# Side-chain substitutions in a minibinder against an iron siderophore-binding protein

The binder covered a broad surface of the target, an iron siderophore-binding protein from Cyanophyceae. This surface combined polar loops with a hydrophobic patch of strand and helix residues, and the 92-residue minibinder met it mainly through helices 2 and 6. All structures and outcomes described here were computed, and none was measured in an experiment.

Target sequence: MGETCVPAHPKRVIILSPFSLLSNALTLGVKPIGSTVHSIQDLNANYPSEQAHLGEEIEGIQQIGLATDPNLEKILLLKPDLILAWEDARAIYPLLSQIAPTVVVPSNMPNWKEPKWKDQFSFVAEVLGKEAVAQKVMNKYYQRLEELKVALGNRYQNQTISVASAIGYNNFTFVKNSFIGSILDELGLQRPPAQNVVAPNGAIYNISEERLEILDGDILFFPVHNIGAREAYEKLKHKPLWKKLKAVQKGQVYLVDFWAWIVWDDPSAASVVIDDLYKYLVNAP

Starting binder: SLISELADAAKKFGPDFLVYALAAQNMEEENEDEDLDEILDEIEDDEDNDEYFEKFDEEEKEEFKEALLKFVETVSYDVLRRILFSFYDELR

Predicted complex (target, then binder):
Amino acid sequence: MGETCVPAHPKRVIILSPFSLLSNALTLGVKPIGSTVHSIQDLNANYPSEQAHLGEEIEGIQQIGLATDPNLEKILLLKPDLILAWEDARAIYPLLSQIAPTVVVPSNMPNWKEPKWKDQFSFVAEVLGKEAVAQKVMNKYYQRLEELKVALGNRYQNQTISVASAIGYNNFTFVKNSFIGSILDELGLQRPPAQNVVAPNGAIYNISEERLEILDGDILFFPVHNIGAREAYEKLKHKPLWKKLKAVQKGQVYLVDFWAWIVWDDPSAASVVIDDLYKYLVNAP
Amino acid sequence: SLISELADAAKKFGPDFLVYALAAQNMEEENEDEDLDEILDEIEDDEDNDEYFEKFDEEEKEEFKEALLKFVETVSYDVLRRILFSFYDELR
């Protein structure tokens, strides 16, 4: 019950579980006064590396503990007029509600469609009283997609675009009903047959190195980050079945930002994806 | 908290733990006639996963299964996914 009495124009917003919520708020022109972080080693420093795409926009936002252990005393001392939280904070909703009006953003609603990121963005905009800004942001998204679609022309009409990543020993891919899958579909870009499906939650996990043909496409985008996927990528590229992938043999494997392509699921991430698609598919030699 | 316990399990078993949890949730949705115990046994018994599971003794494998059952049943997909892709990357 996180939404009944919120201020029309919140001025002192705290974000718990920041990923898309922090990015959504900033995109809507609402800078929170505090946010949780996900890195214990950055608890007393600037924001962790997973939020680096936000750049200087996060300067001055107070760090209020880990997403797994929010600092309720610091939250109280900041005197927020709204606490905006993700589902993982639901267990402490009664405590948060004693501090300030609290909204827990749902993971799903009956009328939401996969991928849910547009519906989630609209929900956050409504809570923050920024519906007009949200409409402008989405209009720009669709305008940028149309411009990119024109720039692509028919260049890739007979080629498939694969998206896959790895963490540890596990490889995974994103199918039609994923964040990235929906963007590629809106552009009219084709997917490998194994990825041109609907799957629970938009993903296929636990793809062993003996089944890498699932990743096979003419072009491969491989999201990486500093610690997890980078190490797994370096290990994977020496495997015999990796070397047989069409994109590998053609030199058409592009390393892209892990956070933008598969984690944030928000308009700022979509903007980075569009920039990457220009870089690799339009501006390539 | 439940989420901090999840992070502790992922630290003990590595980030693969969370990928297996996500895989198990997707398999449960696809295979309505299998219960979660059967799905987790399939994951552990799959020879394609042997390189990962060879790192653990029998007690640790039992702890793995118990932890996975708990979190797959009690933590939503969206929360597991976000912890996997963000929180663990920063733990070292």
């Amino acid at each position: 019950m996180g939404e009944t009495c919120v201020p029309a124009h919140p001025k002192r917003v705290i974000i718990l579980s920041p990923f898309s919520l922090l990015s959504n708020a900033l995109t809507l022109g609402v800078k929170p006064i505090g946010s949780t972080v996900h890195s214990i080693q950055d608890l007393n420093a600037n924001y962790p590396s997973e939020q680096a795409h936000l750049g200087e926009e996060i300067e001055g936002i107070q760090q209020i503990g880990l997403a797994t252990d929010p600092n309720l005393e610091k939250i109280l001392l900041l005197k927020p007029d709204l606490i905006l939280a993700w589902e993982d904070a639901r267990a402490i909703y009664p405590l948060l509600s004693q501090i300030a009006p609290t909204v827990v953003v749902p993971s799903n609603m009956p009328n939401w469609k996969e991928p849910k990121w547009k519906d989630q963005f609209s929900f956050v905009a409504e809570v923050l009283g920024k519906e007009a800004v949200a409409q402008k942001v989405m209009n720009k998204y669709y305008q940028r997609l149309e411009e990119l679609k024109v720039a692509l022309g028919n260049r890739y009409q007979n080629q498939t675009i694969s998206v896959a990543s790895a963490i540890g020993y596990n490889n995974f891919t994103f199918v039609k009903n994923s964040f990235i899958g929906s963007i590629l579909d809106e552009l009219g870009l084709q997917r490998p047959p194994a990825q041109n499906v609907v799957a629970p939650n938009g993903a296929i996990y636990n793809i062993s190195e003996e089944r890498l043909e699932i990743l096979d496409g003419d072009i491969l985008f491989f999201p990486v980050h500093n610690i997890g996927a980078r190490e797994a990528y370096e290990k994977l590229k020496h495997k015999p079945l990796w070397k047989k992938l069409k994109a590998v043999q053609k030199g058409q494997v592009y390393l892209v930002d892990f956070w933008a392509w598969i984690v944030w699921d928000d308009p700022s991430a979509a903007s980075v994806v569009i920039d990457d698609l220009y870089k690799y598919l339009v501006n390539a030699p | 908290s439940l989420i901090s316990e999840l992070a502790d399990a992922a630290k003990k078993f590595g980030p693969d733990f969370l990928v297996y949890a996500l895989a198990a949730q997707n398999m449960e949705e696809e295979n309505e006639d299998e219960d979660l115990d059967e799905i987790l046994d399939e994951i552990e018994d799959d020879e394609d996963n042997d390189e990962y599971f060879e790192k653990f003794d029998e007690e640790e494998k039992e702890e793995f299964k118990e932890a996975l059952l708990k979190f797959v049943e009690t933590v939503s997909y969206d929360v597991l996914r976000r912890i996997l892709f963000s929180f663990y990357d920063e733990l070292r």

Each round was compared with the reference, the best design up to that point. Substitutions came in groups, so their individual roles could only be inferred. Residues belong to the binder unless marked as the target's.

## Round 1: P15W, A23K, E90R, L91K

P15 rested on target I167 and E90 on target S39, while A23 and L91 made little or no contact. Predicted affinity was essentially unchanged, and the starting design remained the reference. K23 reached target Y205 and N206, K91 met target I227, and R90 formed a backbone hydrogen bond with target Q41. W15 only grazed its partner, and losses elsewhere may have offset the gains.

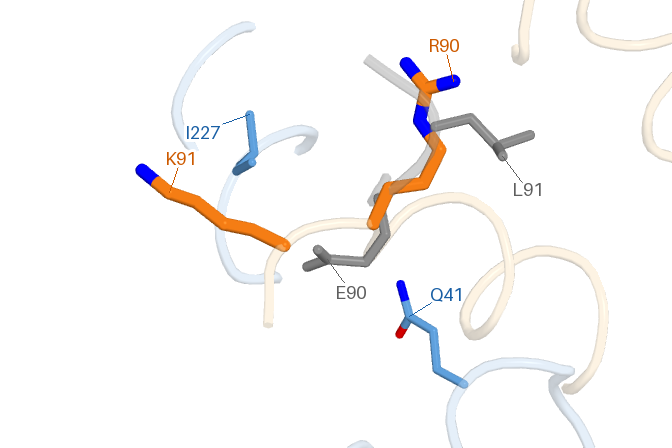
E90R and L91K beside target Q41 and I227, with the old binder overlaid on the new pose, old side chains in gray, new ones in orange and target residues in blue. In every panel, a dashed line is a polar contact in that particular model; the text goes by what most predictions agree on, which may be fewer bonds.

## Round 2: I3Y, N26M, E29W, D78N

N26 hydrogen-bonded to target N201 and the backbone of target P200 and A203. I3 touched target T68 and D88, E29 target P200, and D78 target S107. The variant had lower predicted affinity. W29 lay against the target's P200 loop, but M26 kept only packing on target Y205. Methionine lacks the amide that bonded to this loop, a plausible cause of the decline.

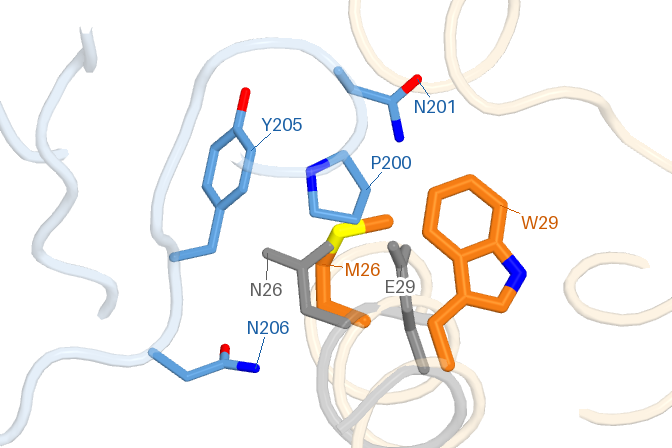
N26M and E29W near target P200, N201 and Y205, with the old binder overlaid on the new pose.

## Round 3: D16R, E30Q, D78S, R92F

D16 hydrogen-bonded to target N170 and the backbone of target Y169 and N170. E30 touched target P200, D78 target S107, and R92, faintly, target I227. Predicted affinity came out lower. Q30 and S78 kept their partners and F92 had none, while R16 scarcely reached the loop. A long cation was probably a poor replacement for a short hydrogen-bond acceptor.

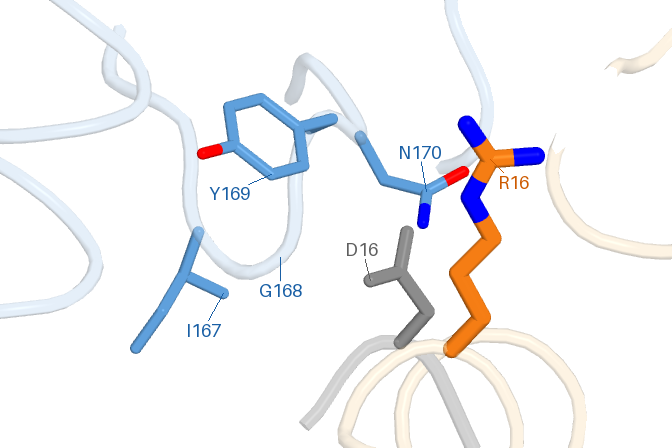
D16R beside target G168, Y169 and N170.

## Round 4: P15M, A23S, E51L, Y77F

Y77 packed against and hydrogen-bonded to target N201 and Y205. P15 touched target I167, E51 touched target Y169, and A23 brushed target Y205 and N206. Predicted affinity was far lower, and the binder could not be placed reliably. Removing the Y77 hydroxyl may have contributed, but there were no dependable contacts to show it.

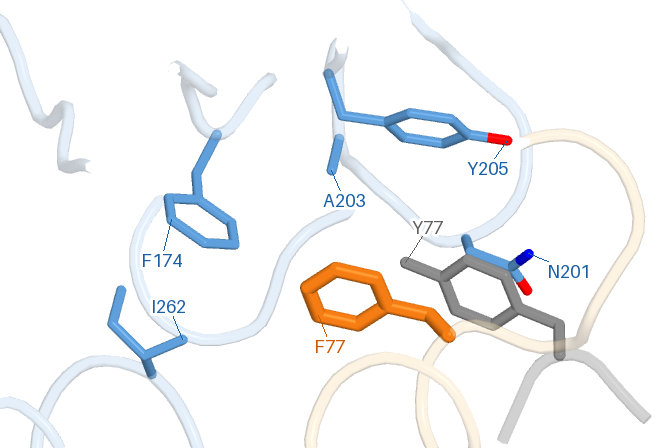
Y77F with target N201, A203 and Y205.

## Round 5: V19M, S86N, Y88I, R92E

V19 sat on target I167, N170 and Y205, and S86 on target F19 and W259. Y88 had no stable partner, and R92 hardly met target I227. Predicted affinity was higher, and this variant became the reference. M19 extended to target F172, and I88 settled against target I167, H225 and W259, suggesting fuller coverage of the hydrophobic patch. N86 touched target F19 and H38, and E92 hydrogen-bonded to target H225.

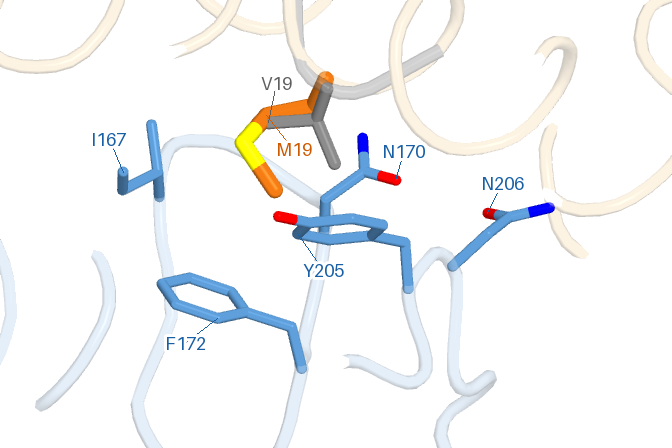
V19M among target I167, N170, F172 and Y205.

## Round 6: D16Q, N26L, D78L, F87S

D16 and N26 held their target loops, D78 bonded to target S107 and formed a salt bridge with target K116, and F87 lay on target H38 and T68. The substitutions gave much lower predicted affinity and no trustworthy binding geometry. Altering both polar anchors of helix 2 while removing an aromatic ring may have been too disruptive.

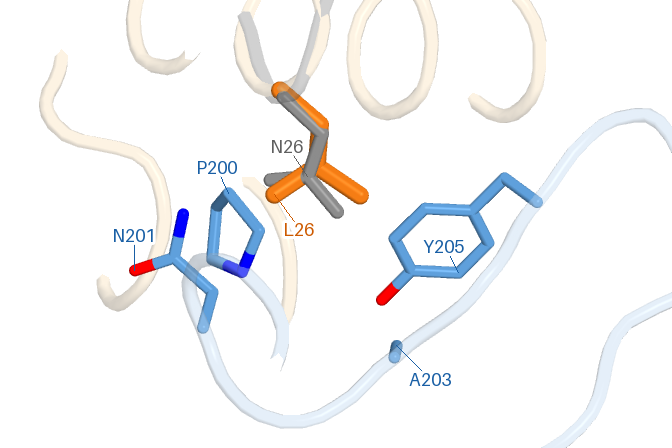
N26L near target P200, N201 and A203, with the variant overlaid on the earlier design's pose.

## Round 7: A7Y, A23T, D48S, N86H

A7 was free of the target, A23 skimmed target Y205 and N206, D48 hydrogen-bonded to target S208, and N86 touched target F19 and H38. Predicted affinity held about level, so the reference stood. Y7 found no partner, T23 met target N206, and S48 kept only its packing. H86 bonded to the backbone of target H38, possibly balancing the bond lost at position 48.

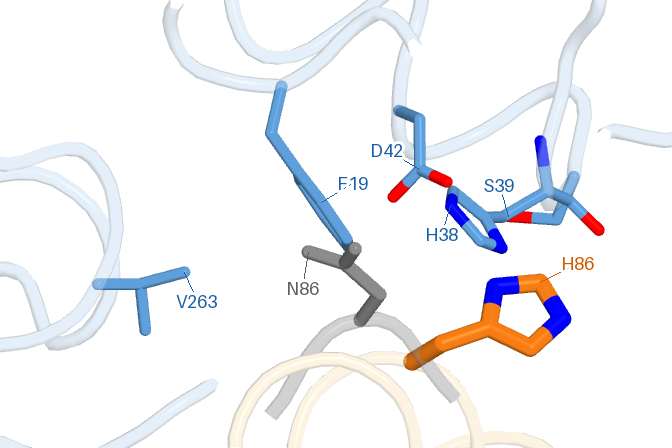
N86H beside target F19, H38 and S39.

## Round 8: I3V, D16N, V79F, E92Q

D16 bonded to target Y169 and N170, and E92 to target H225. V79 packed on target W86, E87 and D88, while I3 lay at the margin. Much lower predicted affinity followed. N16 kept the backbone bond to target Y169 but lost the bond to target N170, hinting that the carboxylate mattered as well as size. However, F79 retained only target D88 and Q92 lost its hydrogen bond, so the cause may have been shared.

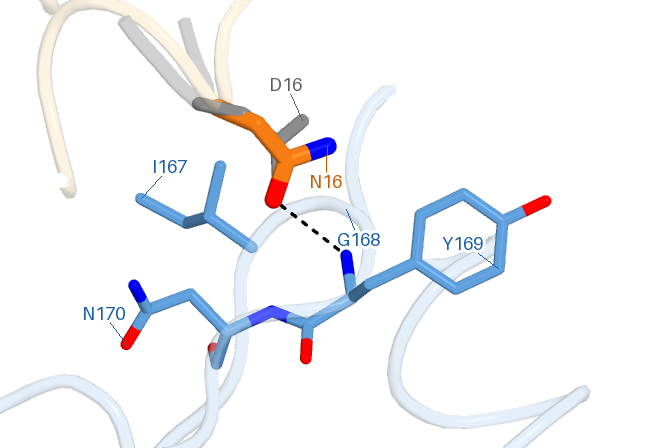
D16N beside target G168, Y169 and N170.

## Round 9: A7V, R82Y, N86D, D89S

R82 bonded to target S20 and touched target W86, and N86 lay on target F19 and H38. D89 bonded to target H225 but sat near the like-charged target E50, and A7 made no lasting contact. With higher predicted affinity, this variant replaced the reference.

Y82 nestled among target S17, P18, H38, W86 and D88, hydrogen-bonding to target H38 and D88. A ring bearing a hydroxyl appeared to suit this partly aromatic, partly polar pocket. D86 added a bond to the backbone of target F19, and S89 may have relieved charge repulsion. Neither S89 nor V7 made more than glancing contact.

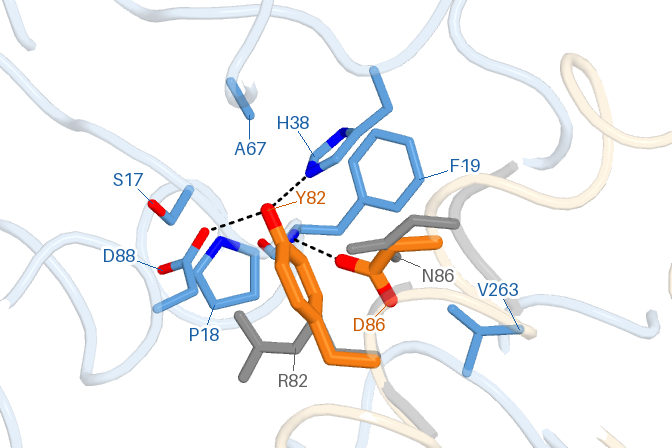
R82Y and N86D among target S17, P18, F19, H38 and D88.

## Round 10: S1L, D16Y, F85K, D86N

F85 packed against target I167, F172, F258, I262 and V263. D16 and D86 bonded to the target backbone, and S1 grazed target T68. Predicted affinity was far lower, with no reliable placement of the binder. Introducing a charge at the hydrophobic patch was probably costly, as was putting a bulky ring at position 16.

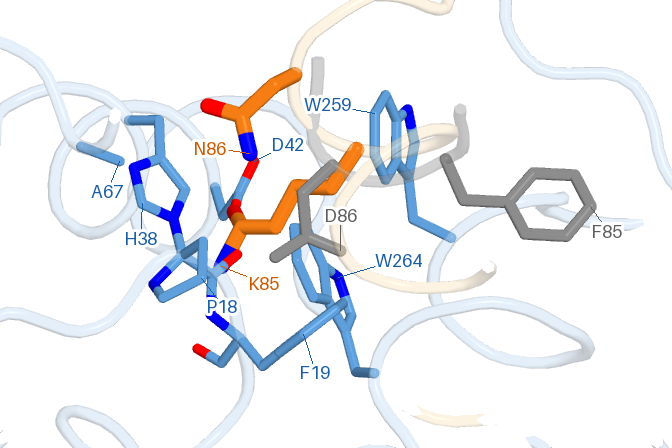
F85K and D86N with target F19, H38 and W259.

## Round 11: R81M, F85I, S89V, E90R

R81 formed a salt bridge with target D265 and bonded to the backbone of target I262. F85 covered the hydrophobic patch, S89 was peripheral, and E90 bonded to the backbone of target I40. This set yielded lower predicted affinity. M81 and R90 largely left the interface, and I85 shifted to target F19 and W259, keeping only target V263. Packing by V89 on target H38 and W259 apparently could not compensate.

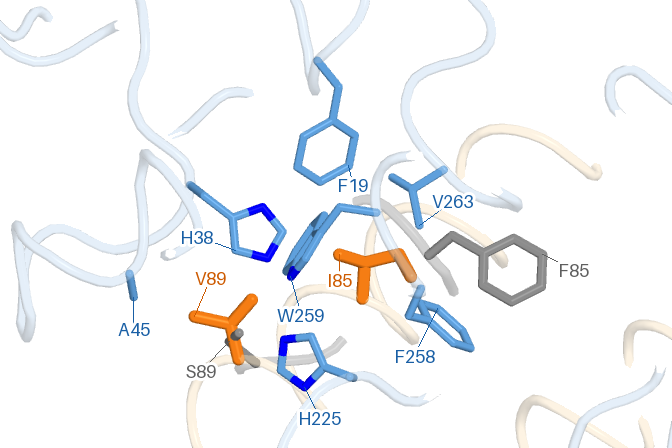
F85I and S89V near target F19, H38, W259 and V263.

## Round 12: E51T, Y52R, V79I, Y82F

E51 and Y52 leaned on target Y169, V79 touched target W86, and Y82 was hydrogen-bonded in its pocket. The variant's predicted affinity was much lower. T51, R52 and I79 all kept their partners, and F82 stayed in the pocket without hydrogen bonds. The missing hydroxyl was a likely contributor, although helix 2 also lost contacts with target N170 and P200.

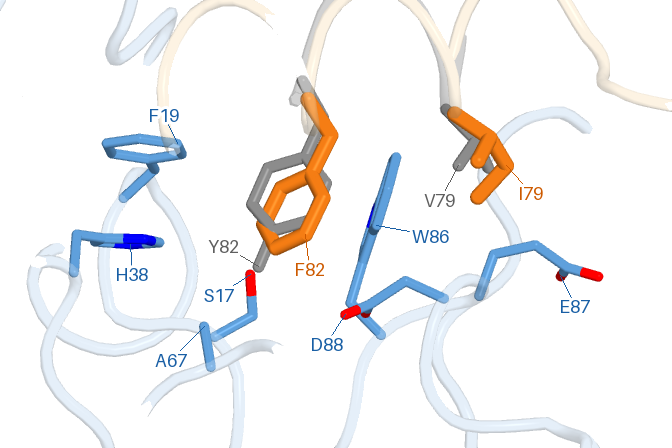
Y82F and V79I among target S17, H38, W86 and D88.

## Round 13: M19I, E59D, D78G, E92Q

M19 packed on target N170, F172 and Y205, and E59 lay outside the interface. D78 bonded to target S107 and K116, and E92 to the backbone of target G228. There was no appreciable change in predicted affinity, and the reference was retained. I19 kept the same partners, while G78 and Q92 lost their bonds and Y82 lost its bond to target D88. These interactions seemed dispensable, though a new bond from S76 to target E87 may have compensated.

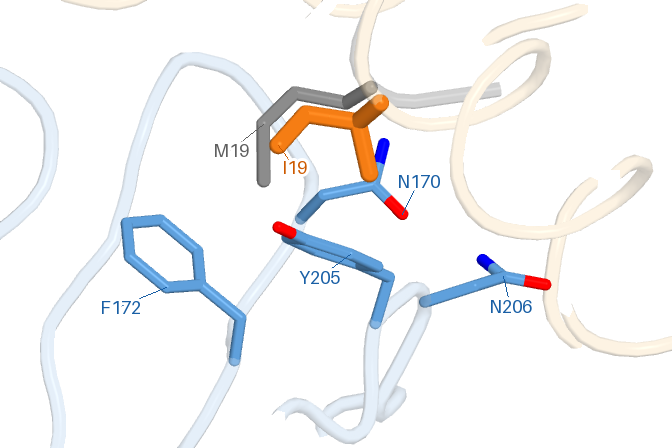
M19I against target N170, F172 and Y205.

## Round 14: Y77E, R81Q, D86A, E90V

Y77 bonded to target Y205, R81 to target I262 and D265, D86 to target F19, and E90 to target I40. Predicted affinity was lower for this combination. Q81 found target Y205, but all the original bonds disappeared, and Y82 slipped away from target P18 and H38. Helix 6 had probably lost too much polar support.

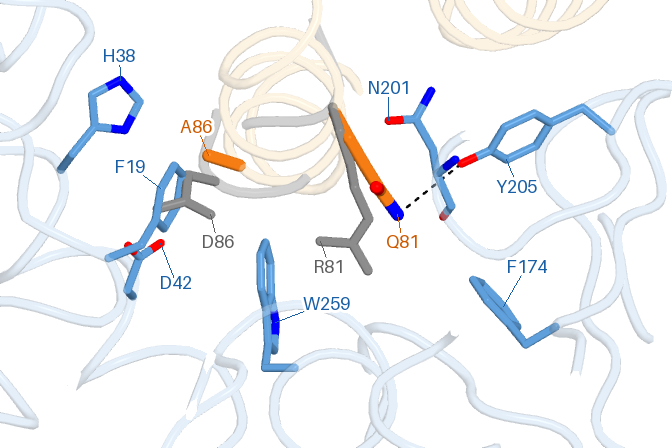
D86A and R81Q near target F19, H38 and Y205.

## Round 15: E29F, Y77E, Y82N, E92H

E29 touched target P200, Y77 target N201 and Y205, and E92 target G228, while Y82 filled its pocket. The result was a far lower predicted affinity. N82 still bonded to target D88 but no longer reached target H38, suggesting that polarity could not replace the tyrosine's bulk. E77 left target Y205, H92 disengaged, and N26 lost bonds to the loop that F29 still touched.

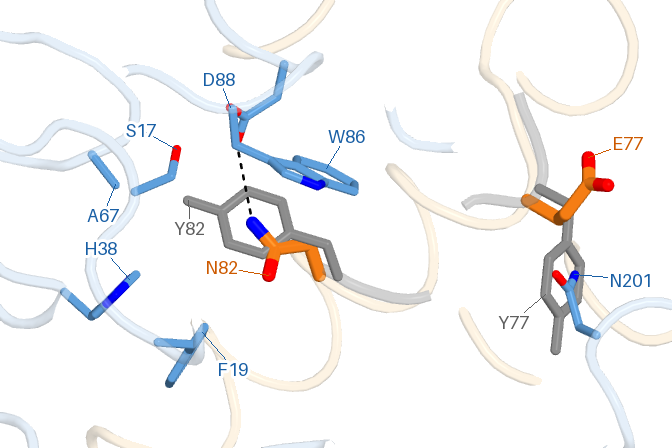
Y82N and Y77E with target H38, W86, D88 and N201.

## Round 16: D16G, Y20L, Y52H, F87L

D16 and Y52 engaged target Y169, Y20 packed on target N170 and N206, and F87 lay on target H38 and T68. Predicted affinity ended much lower. None of the new residues held a stable contact, probably because the smaller side chains could not reach the surface.

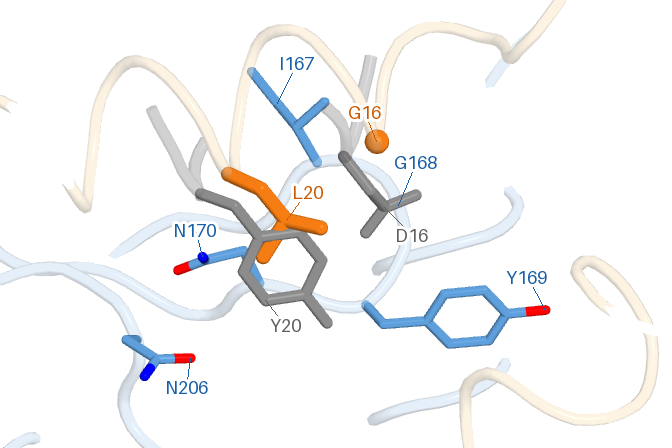
D16G and Y20L near target Y169, N170 and N206.

## The final design and the target's preferences

The best design came from round 9. It had a confidently modelled interface and higher predicted affinity than the start, from which it differed by A7V, V19M, R82Y, S86D, Y88I, D89S and R92E.

Final binder: SLISELVDAAKKFGPDFLMYALAAQNMEEENEDEDLDEILDEIEDDEDNDEYFEKFDEEEKEEFKEALLKFVETVSYDVLRYILFDFISELE

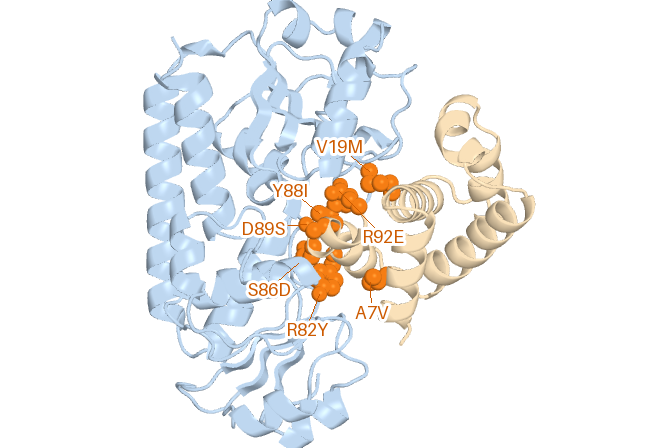
The final complex, with the target in pale blue, the binder in pale orange and side chains that differ from the start as orange spheres.

The predictions favored hydrophobic coverage of the target's I167, F172 and F258 patch, with phenylalanine at binder position 85, isoleucine at 88, and methionine or isoleucine at 19. They also favored tyrosine at 82, offering both a ring and a hydroxyl to the pocket beside target H38.

Around this core, the preferred polar anchors were D16 at target Y169 and N170, N26 at the target's P200 loop, Y77 at target Y205, and R81 at target D265. Every variant that replaced one of these had lower predicted affinity, though always alongside other substitutions. Aspartate at 86 supplied a further backbone bond, while positions 7, 59, 78 and 92 appeared more tolerant. The predictions argued against adding charge to the hydrophobic patch, shrinking the interface aromatics, or trading short hydrogen-bonding side chains for bulkier ones at positions 16 and 26.